Side-chain replacements in a nanobody against the lepA carrier domain

One serine stands out at this site: the conserved one through which carrier domains hold their phosphopantetheine arm. The target is the carrier domain of the hybrid PKS-NRPS synthetase lepA from Aspergillus flavus, and the binder is a 119-residue nanobody. All structures and binding effects here are model predictions, so experiments might show something different.

Target sequence: EGTDVLLRCFAAKLEAMLSLATNSVNVNMPLLDIGVDSLLAVEIRQWFLTKLYVDIPVLKVLSGDTVVEICAEAIQKF

Starting nanobody: QVQLQESGGGLVQAGGSLRLSCAASGITISNKLVAWYRQTPGKQRERIAIITIGGKTYYVDSVKGRFTISRDDAKNTMYLQMNSLIPEDTAVYYCNLIEATDDDAINFWGRGTQVTVSS

Numbering is sequential along each chain and follows no antibody scheme, which makes that serine target Ser38. In the starting model, the nanobody's CDR3 loop meets target Ser38, Arg45 and Pro57 to Leu59. CDR1 rests on target Leu62, CDR2 covers target Pro30, Leu32, Ser63 and Gly64, and framework Arg47 hydrogen-bonds to the target backbone. Every replacement is in the nanobody, and each candidate is built on the best design so far and compared with it.

What does Ile50Asn do in CDR2?

Prediction: It is predicted to weaken binding greatly, and the starting design stays. Ile50 packs against target Leu32, whereas the asparagine candidate cannot be placed reliably on the target. A polar amide is probably a poor partner for the leucine's hydrocarbon side chain.

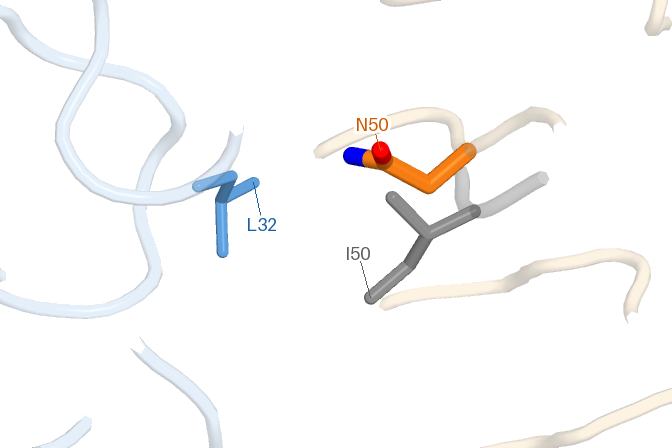
Ile50Asn beside target Leu32, with the old side chain in gray, the new one in orange and the target in blue. In every panel, a dashed line is a polar contact in that particular model; the text counts only contacts that most of the models share.

How does Thr52Asp, also in CDR2, fare?

Prediction: Predicted affinity falls sharply, so threonine is retained. Thr52 sits against target Ser63, and with aspartate the model finds no convincing arrangement of the complex. The cost may come from drawing a charge out of water without a positive partner.

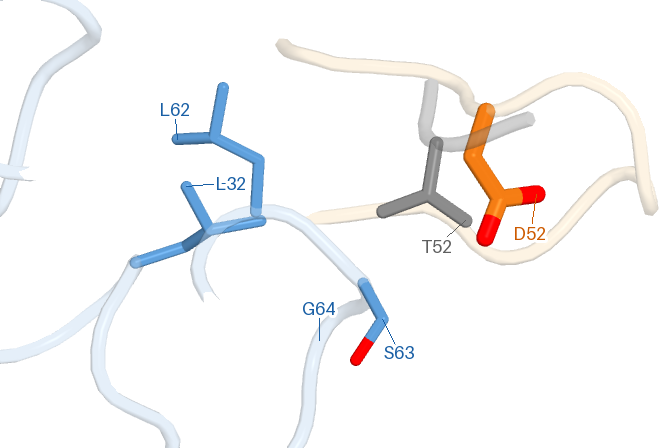
Thr52Asp laid onto the earlier design's pose, with target Leu32, Leu62, Ser63 and Gly64.

What follows from Asp103Tyr in CDR3?

Prediction: This candidate is predicted to bind more tightly and becomes the best design so far. Aspartate packs against target Arg45, while tyrosine only grazes target Val42, Arg45, Asp55 and Val58. Binder Asp102 also loses its backbone hydrogen bond to target Arg45. These contacts do not explain the gain, though removing a negative charge near target Asp55 could help.

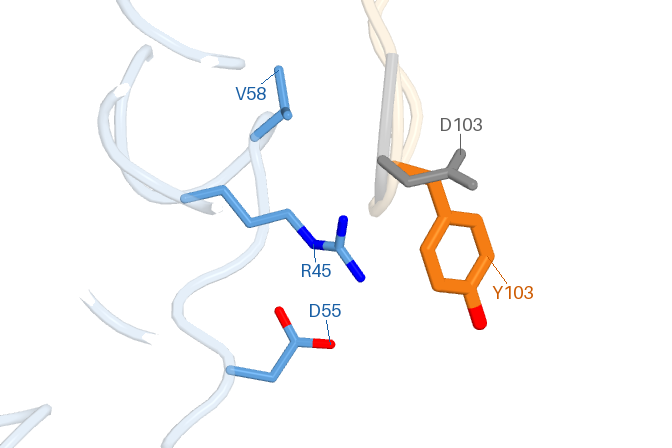
Asp103Tyr with target Arg45, Asp55 and Val58.

What happens when Tyr58Phe removes a hydroxyl from CDR2?

Prediction: Predicted affinity rises, and Phe58 is carried forward with Tyr103. Either ring lies against target Pro30, Leu32, Asp33 and Gly64. The tyrosine's hydrogen bond to the target Gly64 backbone disappears, while binder Asp102 regains its bond to target Arg45. The ring seems to be what this patch needs, and the hydroxyl may not repay the cost of leaving water.

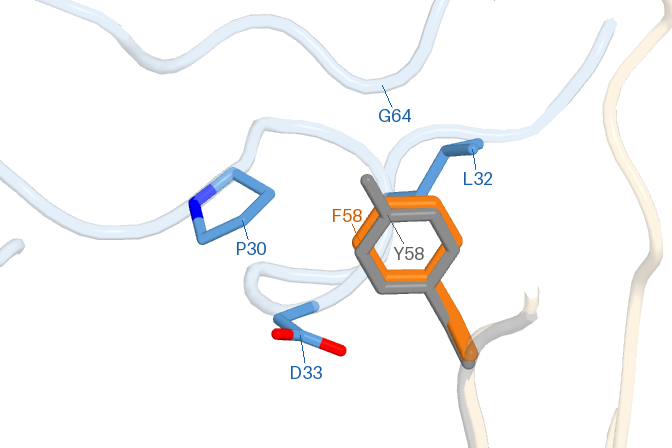
Tyr58Phe with target Pro30, Leu32, Asp33 and Gly64.

What comes of Asp104Ser/Asn107Asp, which moves a negative charge along CDR3?

Prediction: The pair is predicted to strengthen binding, and both replacements join the best design so far. Residue 104 still brushes target Val42 and Val58, residue 107 still hydrogen-bonds to target Ser38, and binder Phe58 loses its packing against target Asp33. A neutral residue may suit the valines better, or a carboxylate may accept the serine's hydrogen bond more readily, but the effects cannot be separated.

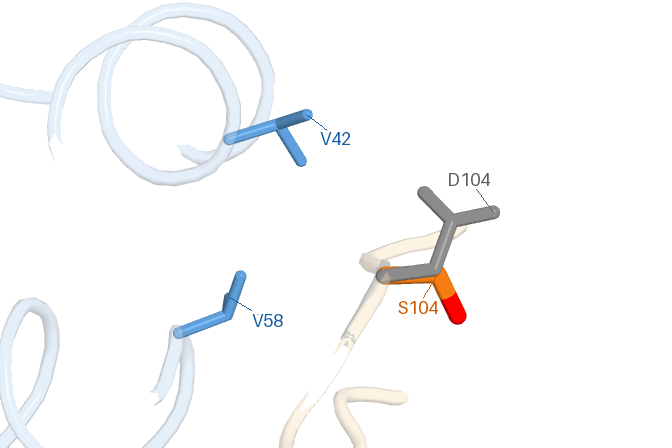
Asp104Ser with target Val42 and Val58.

How does CDR3 respond to Ile98Lys/Tyr103Phe?

Prediction: The candidate is predicted to bind far more weakly and is set aside. In the best design so far, Ile98 lightly contacts target Ser38 and Leu62, and Tyr103 now rests on target Arg45. The candidate has no dependable pose. A charge near the target's leucine could be responsible, as could the missing hydroxyl.

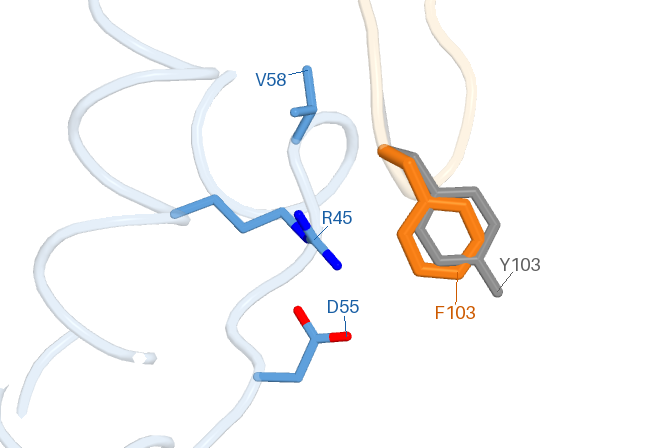
Tyr103Phe with target Arg45, Asp55 and Val58.

What about Lys56Tyr/Thr101Phe, which adds rings to CDR2 and CDR3?

Prediction: Predicted affinity drops steeply, and neither is kept. Lys56 forms a salt bridge with target Asp65, and Thr101 shares a backbone hydrogen bond with target Leu59. With the rings present, the nanobody's placement becomes uncertain. Losing the charge pair and crowding the paired backbones are both plausible causes.

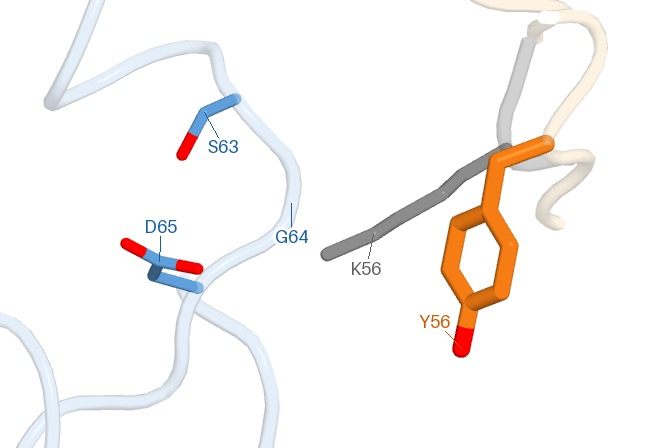
Lys56Tyr laid onto the earlier design's pose, with target Ser63, Gly64 and Asp65.

What is the effect of Asp102Phe/Ser104Thr in CDR3?

Prediction: Predicted affinity is about the same, so the best design so far stands. Phe102 keeps the packing against target Pro57 and the backbone bond with target Val58, but trades the bond to target Arg45 for contact with target Asp55. Thr104, like serine, skims the target's valines, and binder Phe58 regains target Asp33. Small gains and losses may cancel.

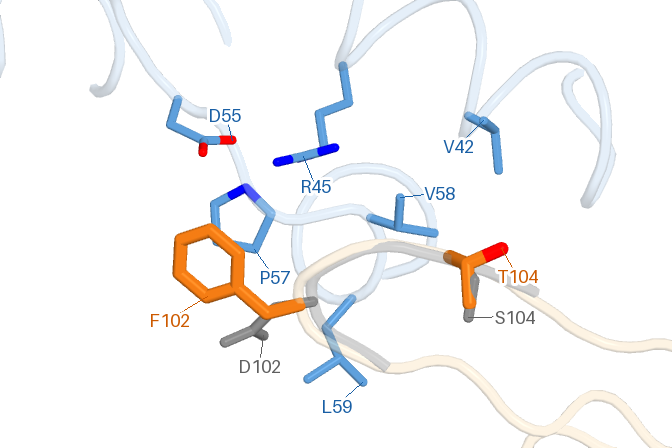
Asp102Phe/Ser104Thr with target Val42, Arg45, Asp55, Pro57, Val58 and Leu59.

Where does Ile50Arg in CDR2 lead?

Prediction: It is predicted to weaken binding severely and is dropped. Arginine still packs against target Leu32, but binder Arg47 loses its hydrogen bond to the target Val36 backbone. Binder Phe58 and Ile98 gain packing against target Asp33 and Ser38, respectively. A long, charged side chain here may disturb the way Arg47 sits.

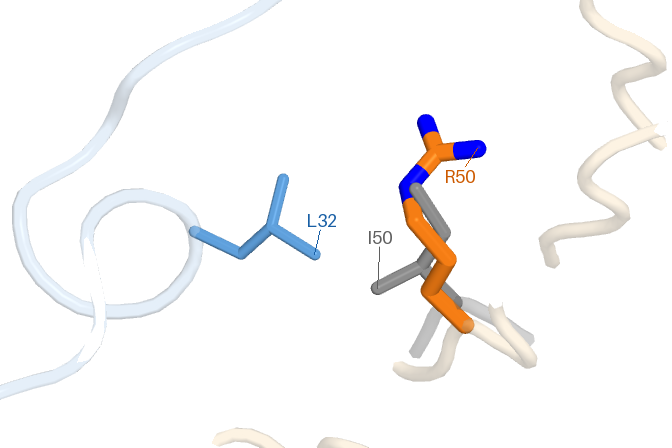
Ile50Arg with target Leu32.

How does Thr52Asn/Ser104Asp, spanning CDR2 and CDR3, compare?

Prediction: Predicted affinity falls, and the pair is not adopted. Residue 52 exchanges packing against target Ser63 for a hydrogen bond to its backbone, and binder Lys56 loses its salt bridge with target Asp65. Asp104 returns a charge to the edge of target Val42 and Val58. Either replacement could account for the decline.

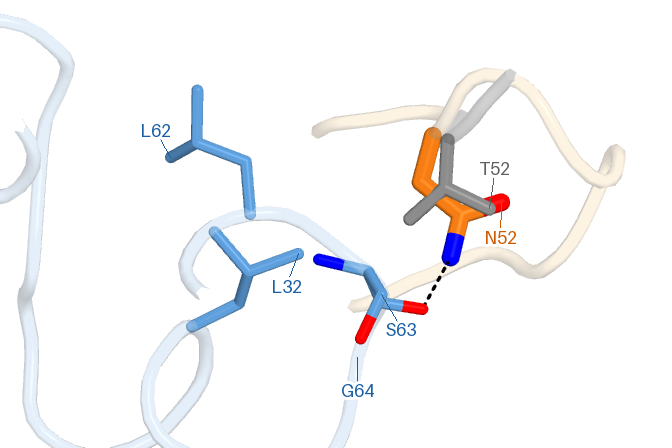
Thr52Asn with target Leu32, Leu62, Ser63 and Gly64.

What does Leu33Val/Ser104Val do in CDR1 and CDR3?

Prediction: This candidate is predicted to bind much more weakly and is discarded. Leu33 reaches target Leu62, but the shorter valine makes no lasting target contact. Val104 remains at the fringe of the target's valines, and binder Ile98 gains packing against target Ser38. The lost contact between leucines is the likelier cause, though it is not tested alone.

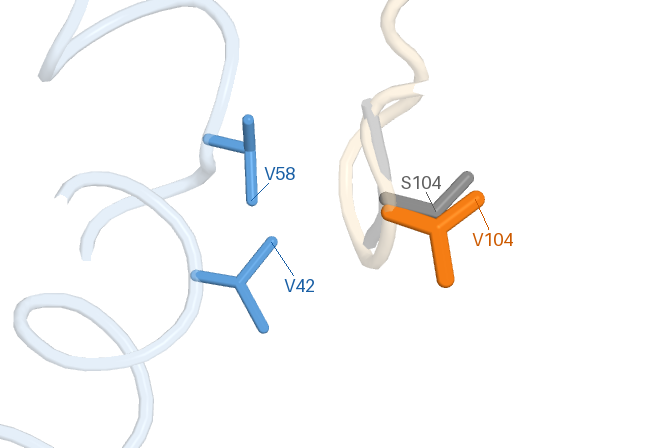
Ser104Val with target Val42 and Val58.

What happens with Ala105Lys in CDR3?

Prediction: A large fall in predicted affinity leaves alanine in place. Its methyl group fits against target Ser38, and the lysine candidate yields no trustworthy model of the complex. There is probably too little room here for a long, charged side chain.

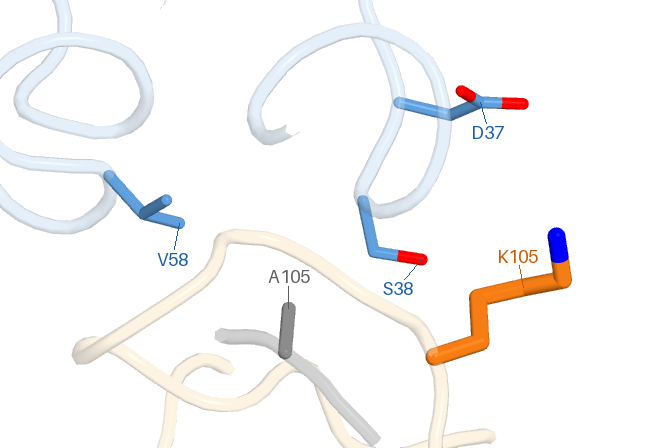
Ala105Lys laid onto the earlier design's pose, with target Asp37, Ser38 and Val58.

How does Tyr59Arg in CDR2 turn out?

Prediction: Predicted binding is essentially unchanged, and tyrosine stays. Both side chains make only glancing contact with target Asp33. Arginine could in principle pair with that acid, but no salt bridge appears.

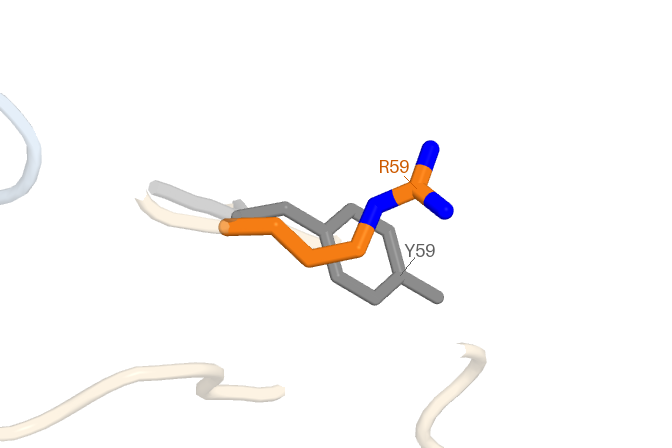
Tyr59Arg, with no target residue close enough to be drawn.

What if Asp102Gly removes a side chain from CDR3?

Prediction: Predicted affinity holds about level, and the replacement is not taken up. Glycine gives up the packing against target Pro57 but preserves the backbone hydrogen bonds to target Arg45 and Val58. Together with the phenylalanine candidate, this suggests that position 102 works mainly through its backbone.

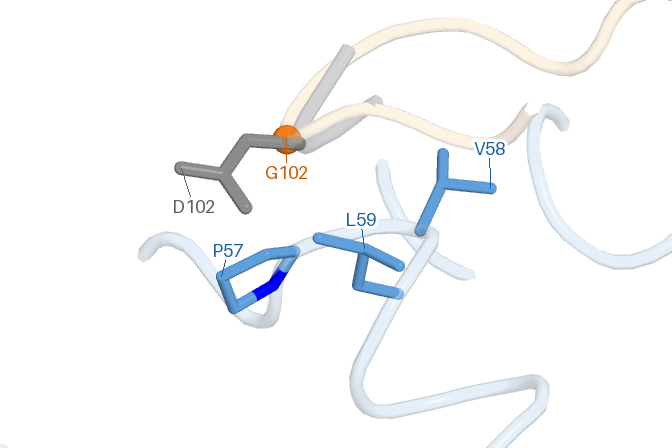
Asp102Gly with target Pro57, Val58 and Leu59.

What does Tyr59Lys bring to CDR2?

Prediction: It is predicted to bind about as tightly, so the best design so far remains. The tyrosine's faint contact with target Asp33 gives way to no consistent contact at all. This position appears to lie outside the working interface.

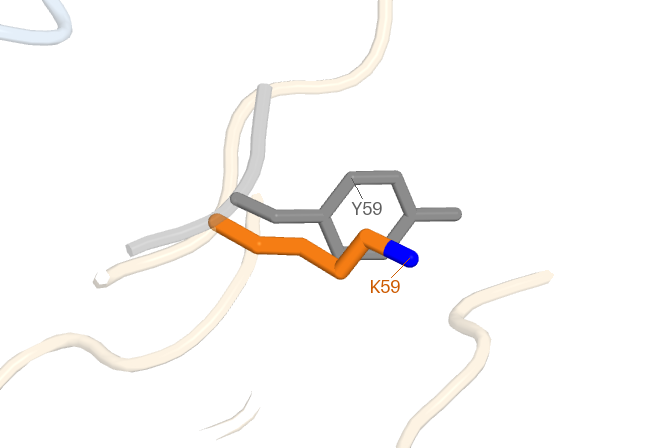
Tyr59Lys, with no target residue near enough to be shown.

What is the result of Lys56Leu in CDR2?

Prediction: The replacement is predicted to weaken binding, and lysine is kept. Leucine cannot form the salt bridge with target Asp65 and merely brushes target Ser63 and Gly64, although binder Phe58 picks up target Asp33. Because this replacement comes alone, it is the clearest sign that the charge pair contributes.

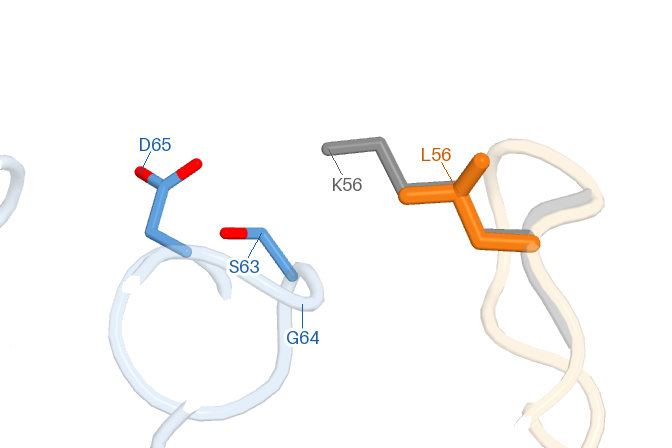
Lys56Leu with target Ser63, Gly64 and Asp65.

How does Leu33Ile/Asp107Tyr, in CDR1 and CDR3, perform?

Prediction: Predicted affinity falls a long way, and both are left behind. Leu33 lies against target Leu62 and Asp107 hydrogen-bonds to target Ser38, but the candidate's pose is too uncertain to assign new contacts. Isoleucine's branching close to the backbone may spoil the packing, or tyrosine may be too bulky beside the serine.

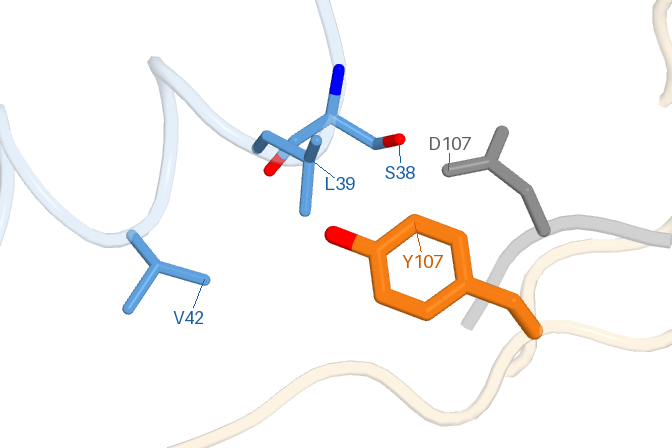
Asp107Tyr with target Ser38, Leu39 and Val42.

What follows from Ile50Ser/Ser104Lys in CDR2 and CDR3?

Prediction: The pair is predicted to weaken binding greatly and is not retained. Serine hardly reaches target Leu32, where isoleucine packs, and Lys104 stays marginal to the target's valines. Binder Phe58 and Ile98 gain packing against target Asp33 and Ser38, respectively. The loss agrees with the other replacements of Ile50, though the lysine may share responsibility.

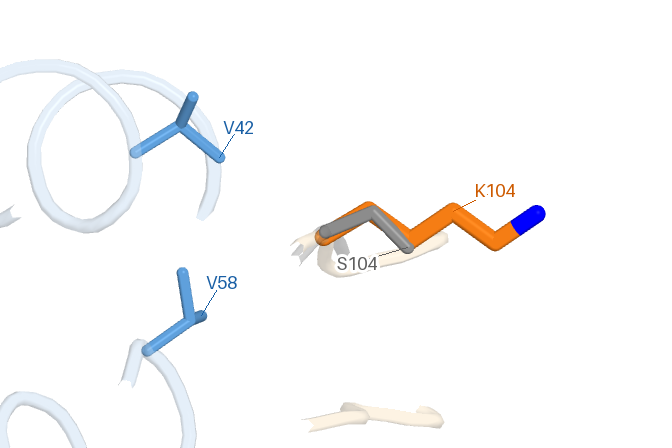
Ser104Lys with target Val42 and Val58.

What does Ala100Lys do in CDR3?

Prediction: The candidate is predicted to bind far more weakly, so alanine remains. Ala100 nestles against target Leu59, and with lysine the model settles on no reliable placement. A small nonpolar contact probably cannot accommodate the added length and charge.

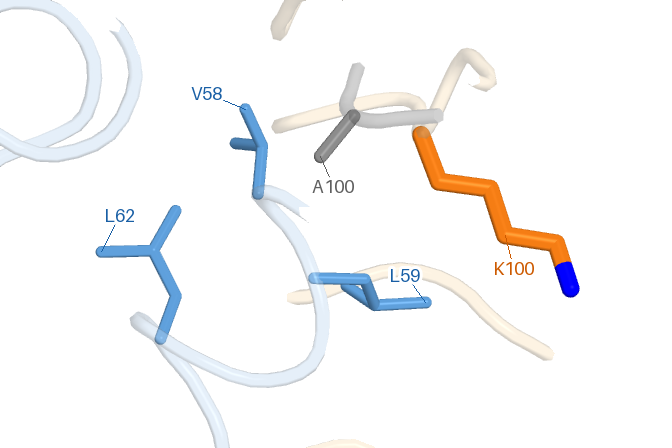
Ala100Lys with target Val58, Leu59 and Leu62.

The best design overall carries Tyr58Phe/Asp103Tyr/Asp104Ser/Asn107Asp. It is predicted to bind far more tightly than the starting nanobody, and its interface is modelled with confidence.

Final nanobody: QVQLQESGGGLVQAGGSLRLSCAASGITISNKLVAWYRQTPGKQRERIAIITIGGKTFYVDSVKGRFTISRDDAKNTMYLQMNSLIPEDTAVYYCNLIEATDYSAIDFWGRGTQVTVSS

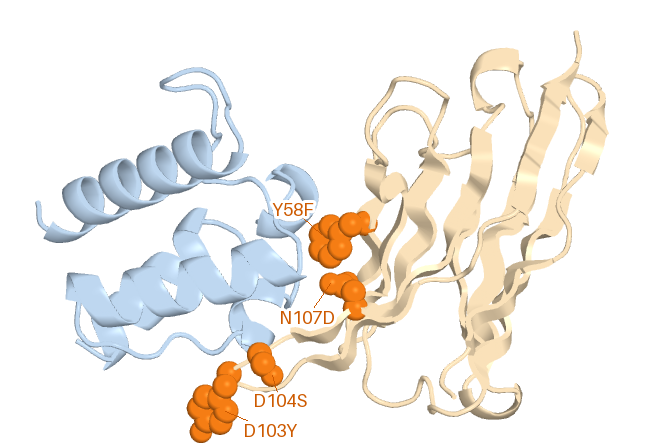
The whole final complex, with the target in pale blue, the binder in pale orange and the side chains that differ from the start as orange spheres.

What does this target want from a binder?

The predictions favor nonpolar partners for the target's leucines: binder Ile50 and Phe58 on target Leu32, binder Leu33 on target Leu62, and binder Ala100 on target Leu59. Around these, they favor binder Thr52 against target Ser63 and a positive binder Lys56 facing target Asp65. Binder Arg47, never replaced, hydrogen-bonds to the backbone of target Leu32 and Val36.

In CDR3, the favored design pairs the backbone of positions 101 and 102 with target Leu59 and Val58, and prefers tyrosine to aspartate at 103, beside target Arg45. It meets target Ser38 with a small Ala105 and a hydrogen-bonding Asp107, whose benefit is seen only together with neutral Ser104. Binder positions 59 and 102 tolerate varied side chains.

The predictions argue against polar or charged residues at binder position 50, aspartate at 52, loss of the positive charge at 56, and lysine at 100 or 105. Valine or isoleucine at 33, lysine at 98 and large rings at 101 or 107 also look unfavorable, though that evidence comes only from paired replacements.